# Antibody variants against a Carboxydothermus glutamine amidotransferase type-2 domain-containing protein

The target is a glutamine amidotransferase type-2 domain-containing protein from Carboxydothermus, possibly a single domain of it: MWIGHNGEMFNMDNVAKISSDIDEYHENFIASVYFITTAGEEIVFARRAFQNEYHAKRYIANVLEIVKSFLKASDLEIEIIKEAV

The starting antibody Fv, with heavy (H:) and light (L:) chains each numbered sequentially, is: VH: EVQLVQSGAEVKKPGASVKVSCKASGYTFTDFMYHWVRQAPGQGLEWIGGIFAPDGKTKYRQKFQGRVTMTADTSTSTVYMELSSLRSEDTAVYYCARIDYDEDEDIDLNGLGVWGQGTLVTVSS VL: DVQVTQSPSSLSASVGDRVTITCRSSQSVTLDNGQKFLSWYLHKPGKAPQLLIYEASNRASGVPDRFSGSGSGTDFTLTISSLQPEDFATYYCMQSLEMPRTFGQGTKVEIK

The predicted pose of the binder on its target:
């Protein structure tokens, strides 16, 4: 199964774990969501800097909800979501 | 409507203090850092400092350290900047600002997109 | 502190001209994830600054297509593809990677 984000496509067949974290760097909060493959490789799915930790946490929650919704729809017709302009 | 509305113009003598207010409306006040920027006549934009509304933590440009105090009042959704020991060189328009924010995507648009109207502070004998 | 230097300090141009302004930071303002903490502002006397470009290349809401930004690392460019009468103003870049936030000294665009 393939999912798309930010113009990249990700193969979920070999994903063992989905993880997230927030790191502080230069007074920014770096929110990350990444996949860990069955071979142990980390693949960044989404990463973005925020001025505050509250916004970073909200971003992670929103990204994980997108991934969860896609996985729930894996046995159904998948609606193609066009990028907003 | 997302807005920052500042207090009115001030005329002060050297050695006095001025306190400028910046009232936020149309959004959750405590989600942002509030920045203060000034422009003296014939000069460029100068960042003074900022206050993180959730915890009241401040950062000041070194040249203002010891003369500037920023505070936040969550009950009125208002931030304040107080500048003491005023000099004629402090004559400027003072602006408050926060970053632009995409509420649909819940992301910071790292640029100062929301500005107050400015407050002229004149320091003269 | 990260210092930011603009070039030129001023320029004269006619309506319809292509205008290019550059901004250089004393150290990289680009993170590993590709985010570029460099923004561009338009400022006219008596008005608040107006955000034109955030994160080096993204137009703020309501900003006309003639404004574009590019660059990475330490070197950034604002381009106005066809100057309009309302574009005669002073332009600033600002770095926002770290505190203190720092503006360039400004570029005044004047009518020729």

Every structure and outcome here reflects a computed picture of the interface rather than a laboratory measurement.

## H:I107D

How does aspartate at this CDR-H3 position compare with the starting design, the initial reference?

Predicted affinity decreases. H:I107 rests against target residues R48, F50 and Y59, a largely nonpolar surface that probably suits a carboxylate poorly. The variant cannot be placed reliably on the target and is set aside.

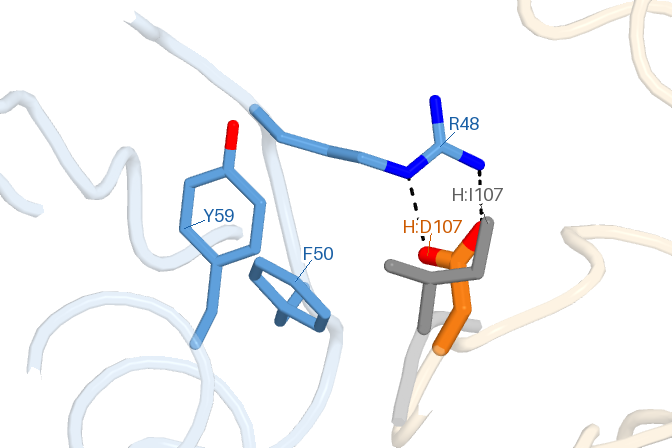
H:I107D is shown with the old side chain gray, the new one orange, and target R48, F50 and Y59 blue. In every panel, a dashed line is a polar contact in that particular model; the text follows the consensus of the predictions, so the two can differ.

## H:I107Y

What does tyrosine do at the same position?

It is also predicted to weaken binding, and its placement is uncertain. Since both a small charged residue and a large aromatic one fall short, the site seems to prefer a compact hydrophobic group. Isoleucine stays.

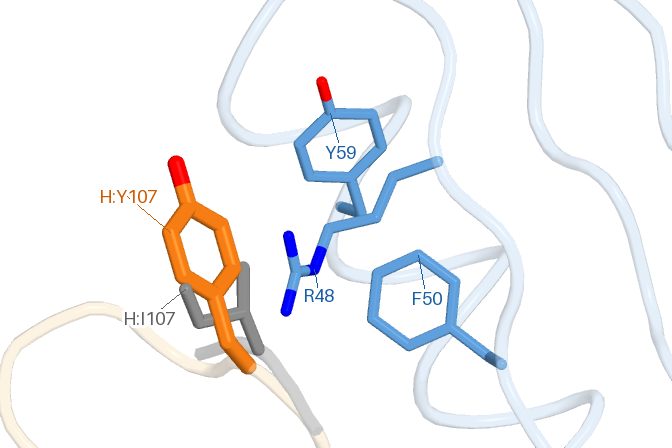
H:I107Y appears beside target R48, F50 and Y59.

## H:D31V and H:K59Y

What follows from valine in CDR-H1 together with tyrosine in CDR-H2?

The variant is predicted to bind more weakly and is dropped. In the reference, H:D31 forms a salt bridge with target R58, and H:K59 with target E27. Neither new residue is charged, which may explain the decline, but there is no dependable structure and their effects cannot be separated.

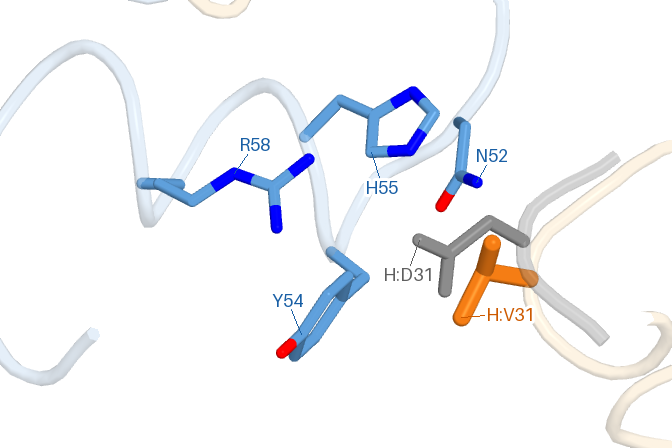
H:D31V is drawn with target N52, Y54, H55 and R58.

## H:F32E and L:Q35L

How do these CDR-H1 and CDR-L1 replacements fare together?

Predicted affinity decreases, so the reference stands. H:F32 lies against target H55, while L:Q35 touches target R48 and A49 and hydrogen-bonds to the A49 backbone. Glutamate lacks the ring and leucine lacks the amide. Either loss could matter, but the new contacts are unresolved.

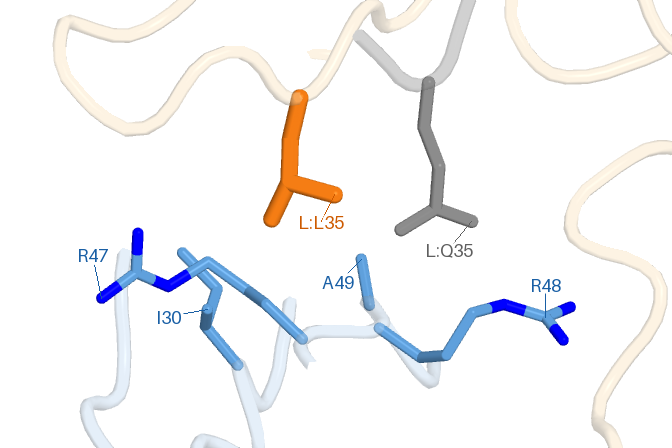
L:Q35L is shown among target I30, R47, R48 and A49.

## L:R101Y

What happens when this CDR-L3 arginine becomes tyrosine?

Predicted affinity is about the same. Arginine only grazes target Q51, whereas tyrosine hydrogen-bonds to it. That gain may be offset by lost packing of H:D108 against target H55 and L:F37 against target N28. The reference is unchanged.

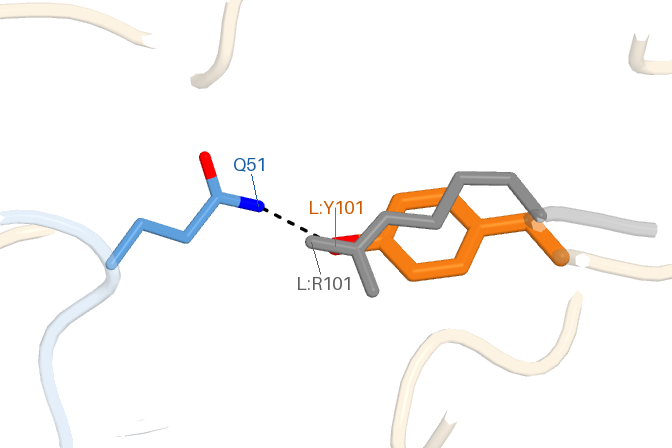
L:R101Y appears next to target Q51.

## H:K59R

Does it matter which basic residue occupies this CDR-H2 position?

Arginine leaves predicted binding essentially unchanged, so lysine stays. Both form a salt bridge with target E27, suggesting that either positive group serves. Arginine adds packing there, while L:N33 loses its hydrogen bond to the backbone of target R47.

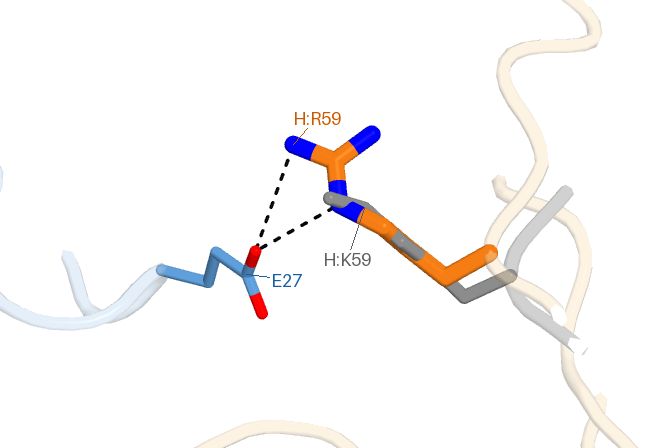
H:K59R is drawn with target E27.

## H:D108I

What is the effect of isoleucine in place of this CDR-H3 aspartate?

The replacement is predicted to weaken binding and is not kept. H:D108 nestles against target F50 and H55, hydrogen-bonding to H55 and the Q51 backbone, while its own backbone bonds to target R48. An isoleucine side chain cannot form hydrogen bonds, a likely reason that no convincing bound arrangement emerges.

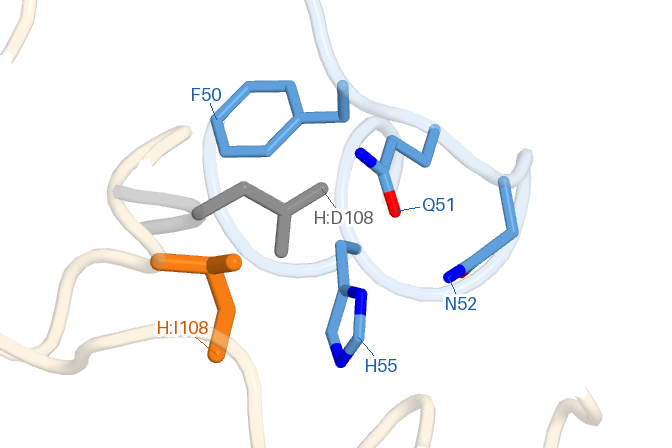
H:D108I is shown with target F50, Q51, N52 and H55.

## H:F52I and H:I99L

How does the design respond to these hydrophobic exchanges in CDR-H2 and CDR-H3?

Predicted affinity hardly moves, and neither is adopted. H:F52 contacts target N52, whereas H:I52 meets Y54 instead. H:L99 preserves the packing against target Q51, and L:F37 loses contact with target N28. These modest changes of shape appear tolerated.

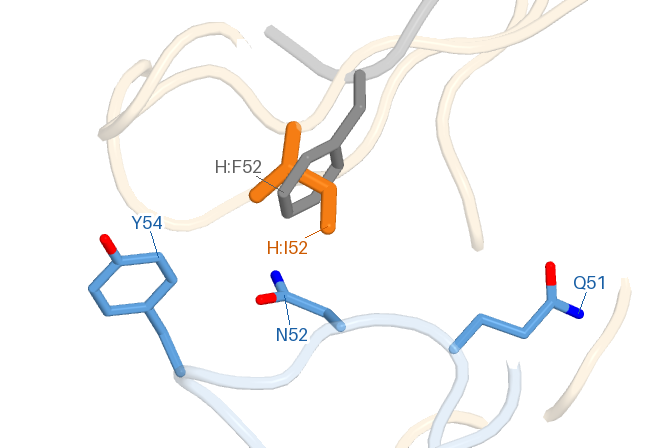
H:F52I appears with target Q51, N52 and Y54.

## H:D31Y and L:L31K

What comes of pairing tyrosine in CDR-H1 with lysine in CDR-L1?

This variant is predicted to bind more weakly and is discarded. It removes the charge that pairs with target R58 and puts a charge where L:L31 leans on target Y25. With no trustworthy geometry for the pair, either replacement could be responsible.

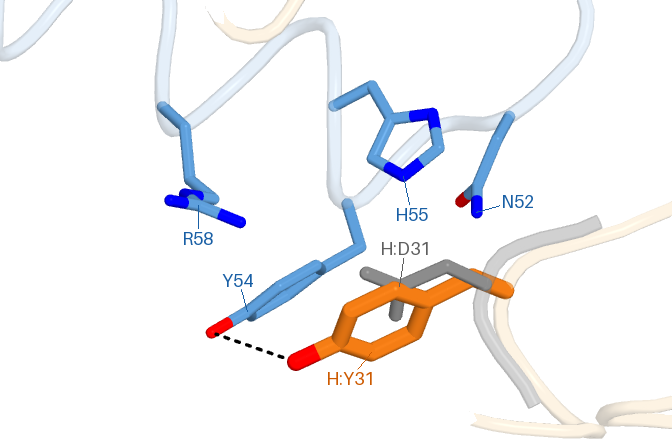
H:D31Y is drawn beside target N52, Y54, H55 and R58.

## H:D106P

What does proline do at this CDR-H3 position?

Predicted affinity increases, and the variant becomes the reference. Aspartate makes a salt bridge with target R58 and a hydrogen bond to N62, whereas proline lies along the target helix against R58, Y59 and N62. The H:E105 backbone gains a bond to N62, although L:N33 loses its bond to target R47. Proline's ring may both fit the helix and steady the loop.

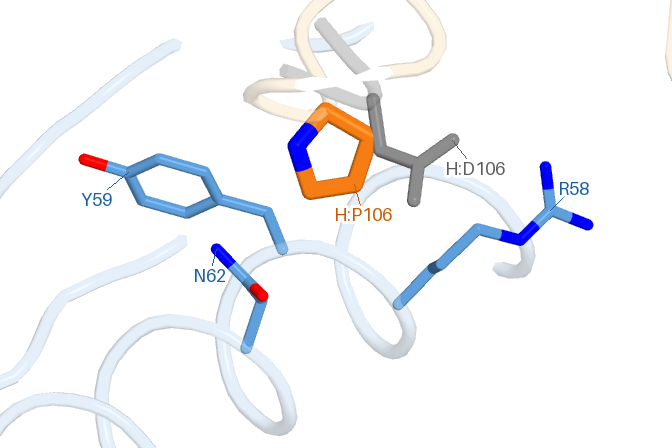
H:D106P is shown with target R58, Y59 and N62.

## L:E55W

How does tryptophan fare in place of this CDR-L2 glutamate?

Predicted affinity decreases, so glutamate remains. L:E55 forms a salt bridge with target R48, which a bulky neutral ring cannot reproduce. That is a plausible cause, though the variant's position on the target is uncertain.

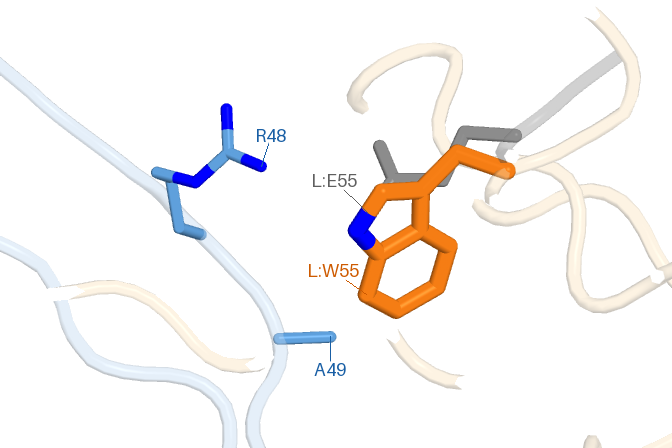
L:E55W appears near target R48 and A49.

## H:N110W

And what about tryptophan in place of this CDR-H3 asparagine?

It is predicted to strengthen binding and joins the reference. Tryptophan retains asparagine's hydrogen bond to the backbone of target A49 and spreads across N28, A49, F50 and Q51. L:N33 regains its bond to target R47, while H:F52 and L:L97 lose packing against target Y54 and H26, respectively. The benefit probably comes from covering more surface without sacrificing the polar contact.

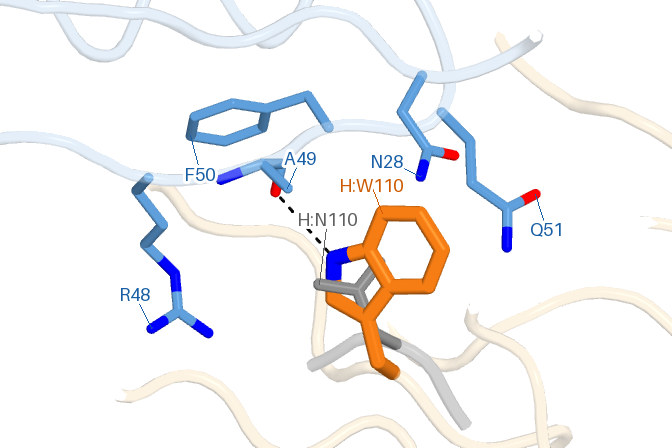
H:N110W is drawn among target N28, R48, A49, F50 and Q51.

## H:E103Q and H:D108T

What happens when both of these CDR-H3 acids become neutral polar residues?

Predicted affinity decreases sharply, and the pair is rejected. H:E103 only brushes target R58, and glutamine finds no lasting contact. H:T108 keeps the backbone bond to target R48 and the packing against F50, but loses aspartate's hydrogen bonds to Q51 and H55. That loss seems the likelier cause, although neither replacement is tested alone.

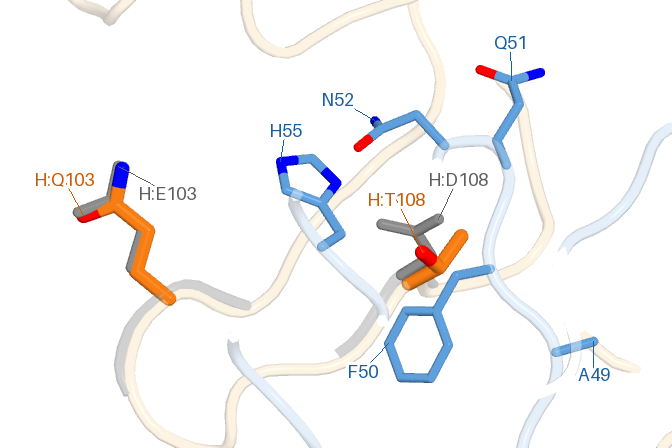
The variant with H:D108T and H:E103Q is shown around target A49, F50, Q51, N52 and H55.

## H:F52H

Does histidine differ from phenylalanine at this CDR-H2 position?

Predicted binding stays about level. Both rings rest against target N52, and histidine's polar atoms pick up no hydrogen bond, which may be why little changes. The reference keeps phenylalanine.

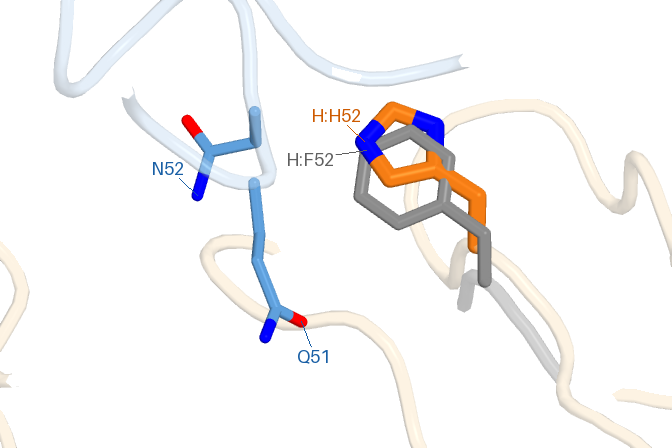
H:F52H appears beside target Q51 and N52.

## H:D31I and L:D32S

What results from replacing these aspartates in CDR-H1 and CDR-L1?

There is no clear change in predicted affinity, and neither replacement is retained. In this reference H:D31 no longer pairs with target R58, so its charge may be dispensable. Isoleucine keeps the contacts with target N52 and H55, adding a backbone bond to H55 and packing against Y54. L:D32 scarcely reaches target R47, and serine makes no consistent contact.

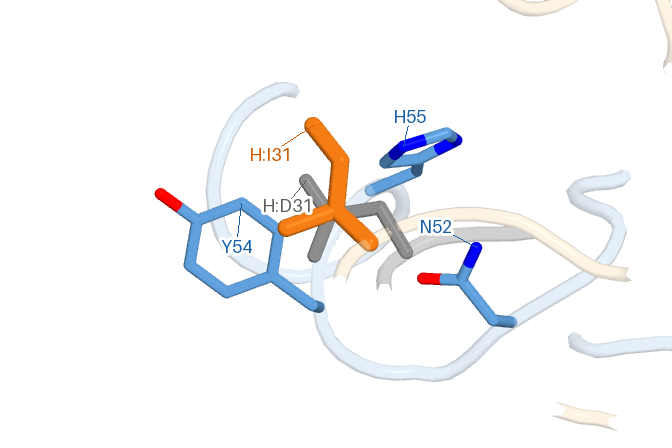
H:D31I is drawn with target N52, Y54 and H55.

## H:F52Q and H:D108E

How does glutamine in CDR-H2 combine with a longer acid in CDR-H3?

The variant is predicted to bind more tightly and becomes the reference. H:Q52 trades ring packing for hydrogen bonds to target N52 and the Q51 backbone. H:E108 preserves aspartate's contacts, adds packing against target Q51 and reaches the N52 backbone. The added polar contacts apparently outweigh lost packing of H:P106 against target Y59 and H:I107 against F50, but the credit belongs to the pair.

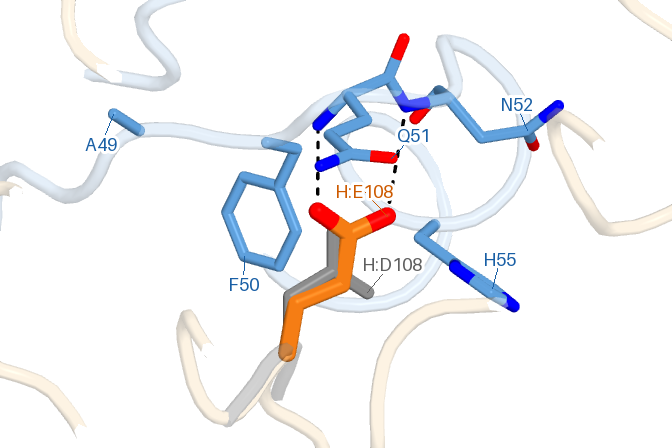
H:D108E is shown among target A49, F50, Q51, N52 and H55.

## H:P54D and L:R101S

What do aspartate in CDR-H2 and serine in CDR-L3 do together?

Predicted affinity increases, and both are carried forward. H:P54 hardly meets target N52, whereas aspartate hydrogen-bonds to it. L:R101 bonds to target N28 in this reference, a contact that serine gives up. The new bond may help, but this exchange alone does not explain the gain or show which replacement supplies it.

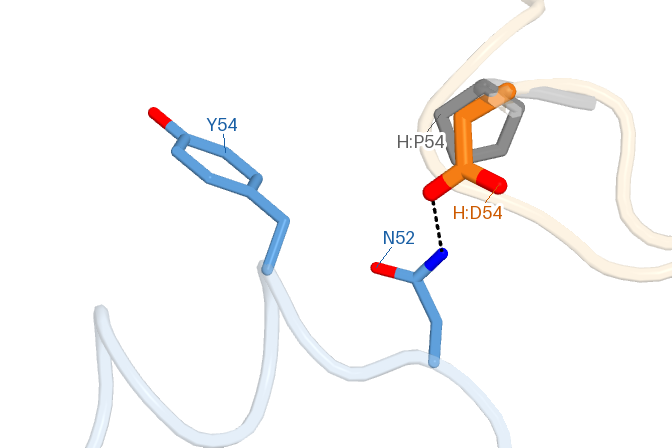
H:P54D appears with target N52 and Y54.

## The resulting design

The best design carries H:F52Q, H:P54D, H:D106P, H:D108E, H:N110W and L:R101S. Its interface is modelled with confidence, and it is predicted to bind far more tightly than the start.

Its sequence is: VH: EVQLVQSGAEVKKPGASVKVSCKASGYTFTDFMYHWVRQAPGQGLEWIGGIQADDGKTKYRQKFQGRVTMTADTSTSTVYMELSSLRSEDTAVYYCARIDYDEDEPIELWGLGVWGQGTLVTVSS VL: DVQVTQSPSSLSASVGDRVTITCRSSQSVTLDNGQKFLSWYLHKPGKAPQLLIYEASNRASGVPDRFSGSGSGTDFTLTISSLQPEDFATYYCMQSLEMPSTFGQGTKVEIK

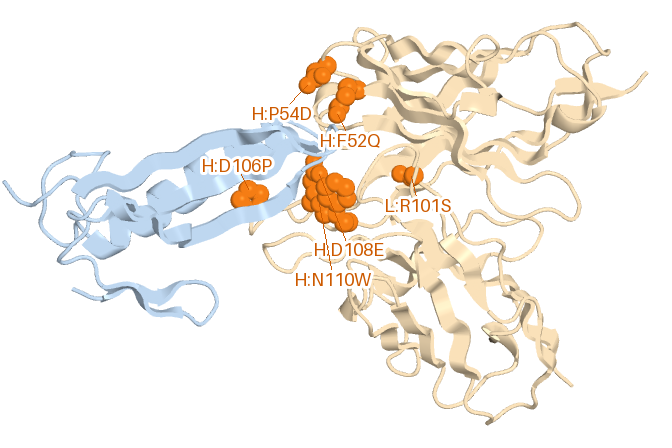
The final complex shows the target in pale blue, the binder in pale orange, and side chains that differ from the start as orange spheres.

## What this target wants from a binder

The predictions favor an interface centered on CDR-H3, covering target R48 through N52 and the helix from H55 to N62. They favor an acid at H:108 that bonds to target H55 and the nearby backbone, and a broad aromatic at H:110 that still bonds to target A49. Along the helix, they prefer compact, nonpolar H:P106 and H:I107.

Around this core, the best model places polar H:Q52 and H:D54 against target Q51 and N52, although each arrives with a partner replacement. It retains acidic L:E55 opposite target R48 and a basic residue at H:59 opposite target E27, along with the packing of H:F32 and L:L31 and the amide of L:Q35.

The predictions argue against aspartate or tyrosine at H:107, neutral branched residues at H:108, and tryptophan at L:55. Added bulk appears most useful where it preserves an existing polar contact.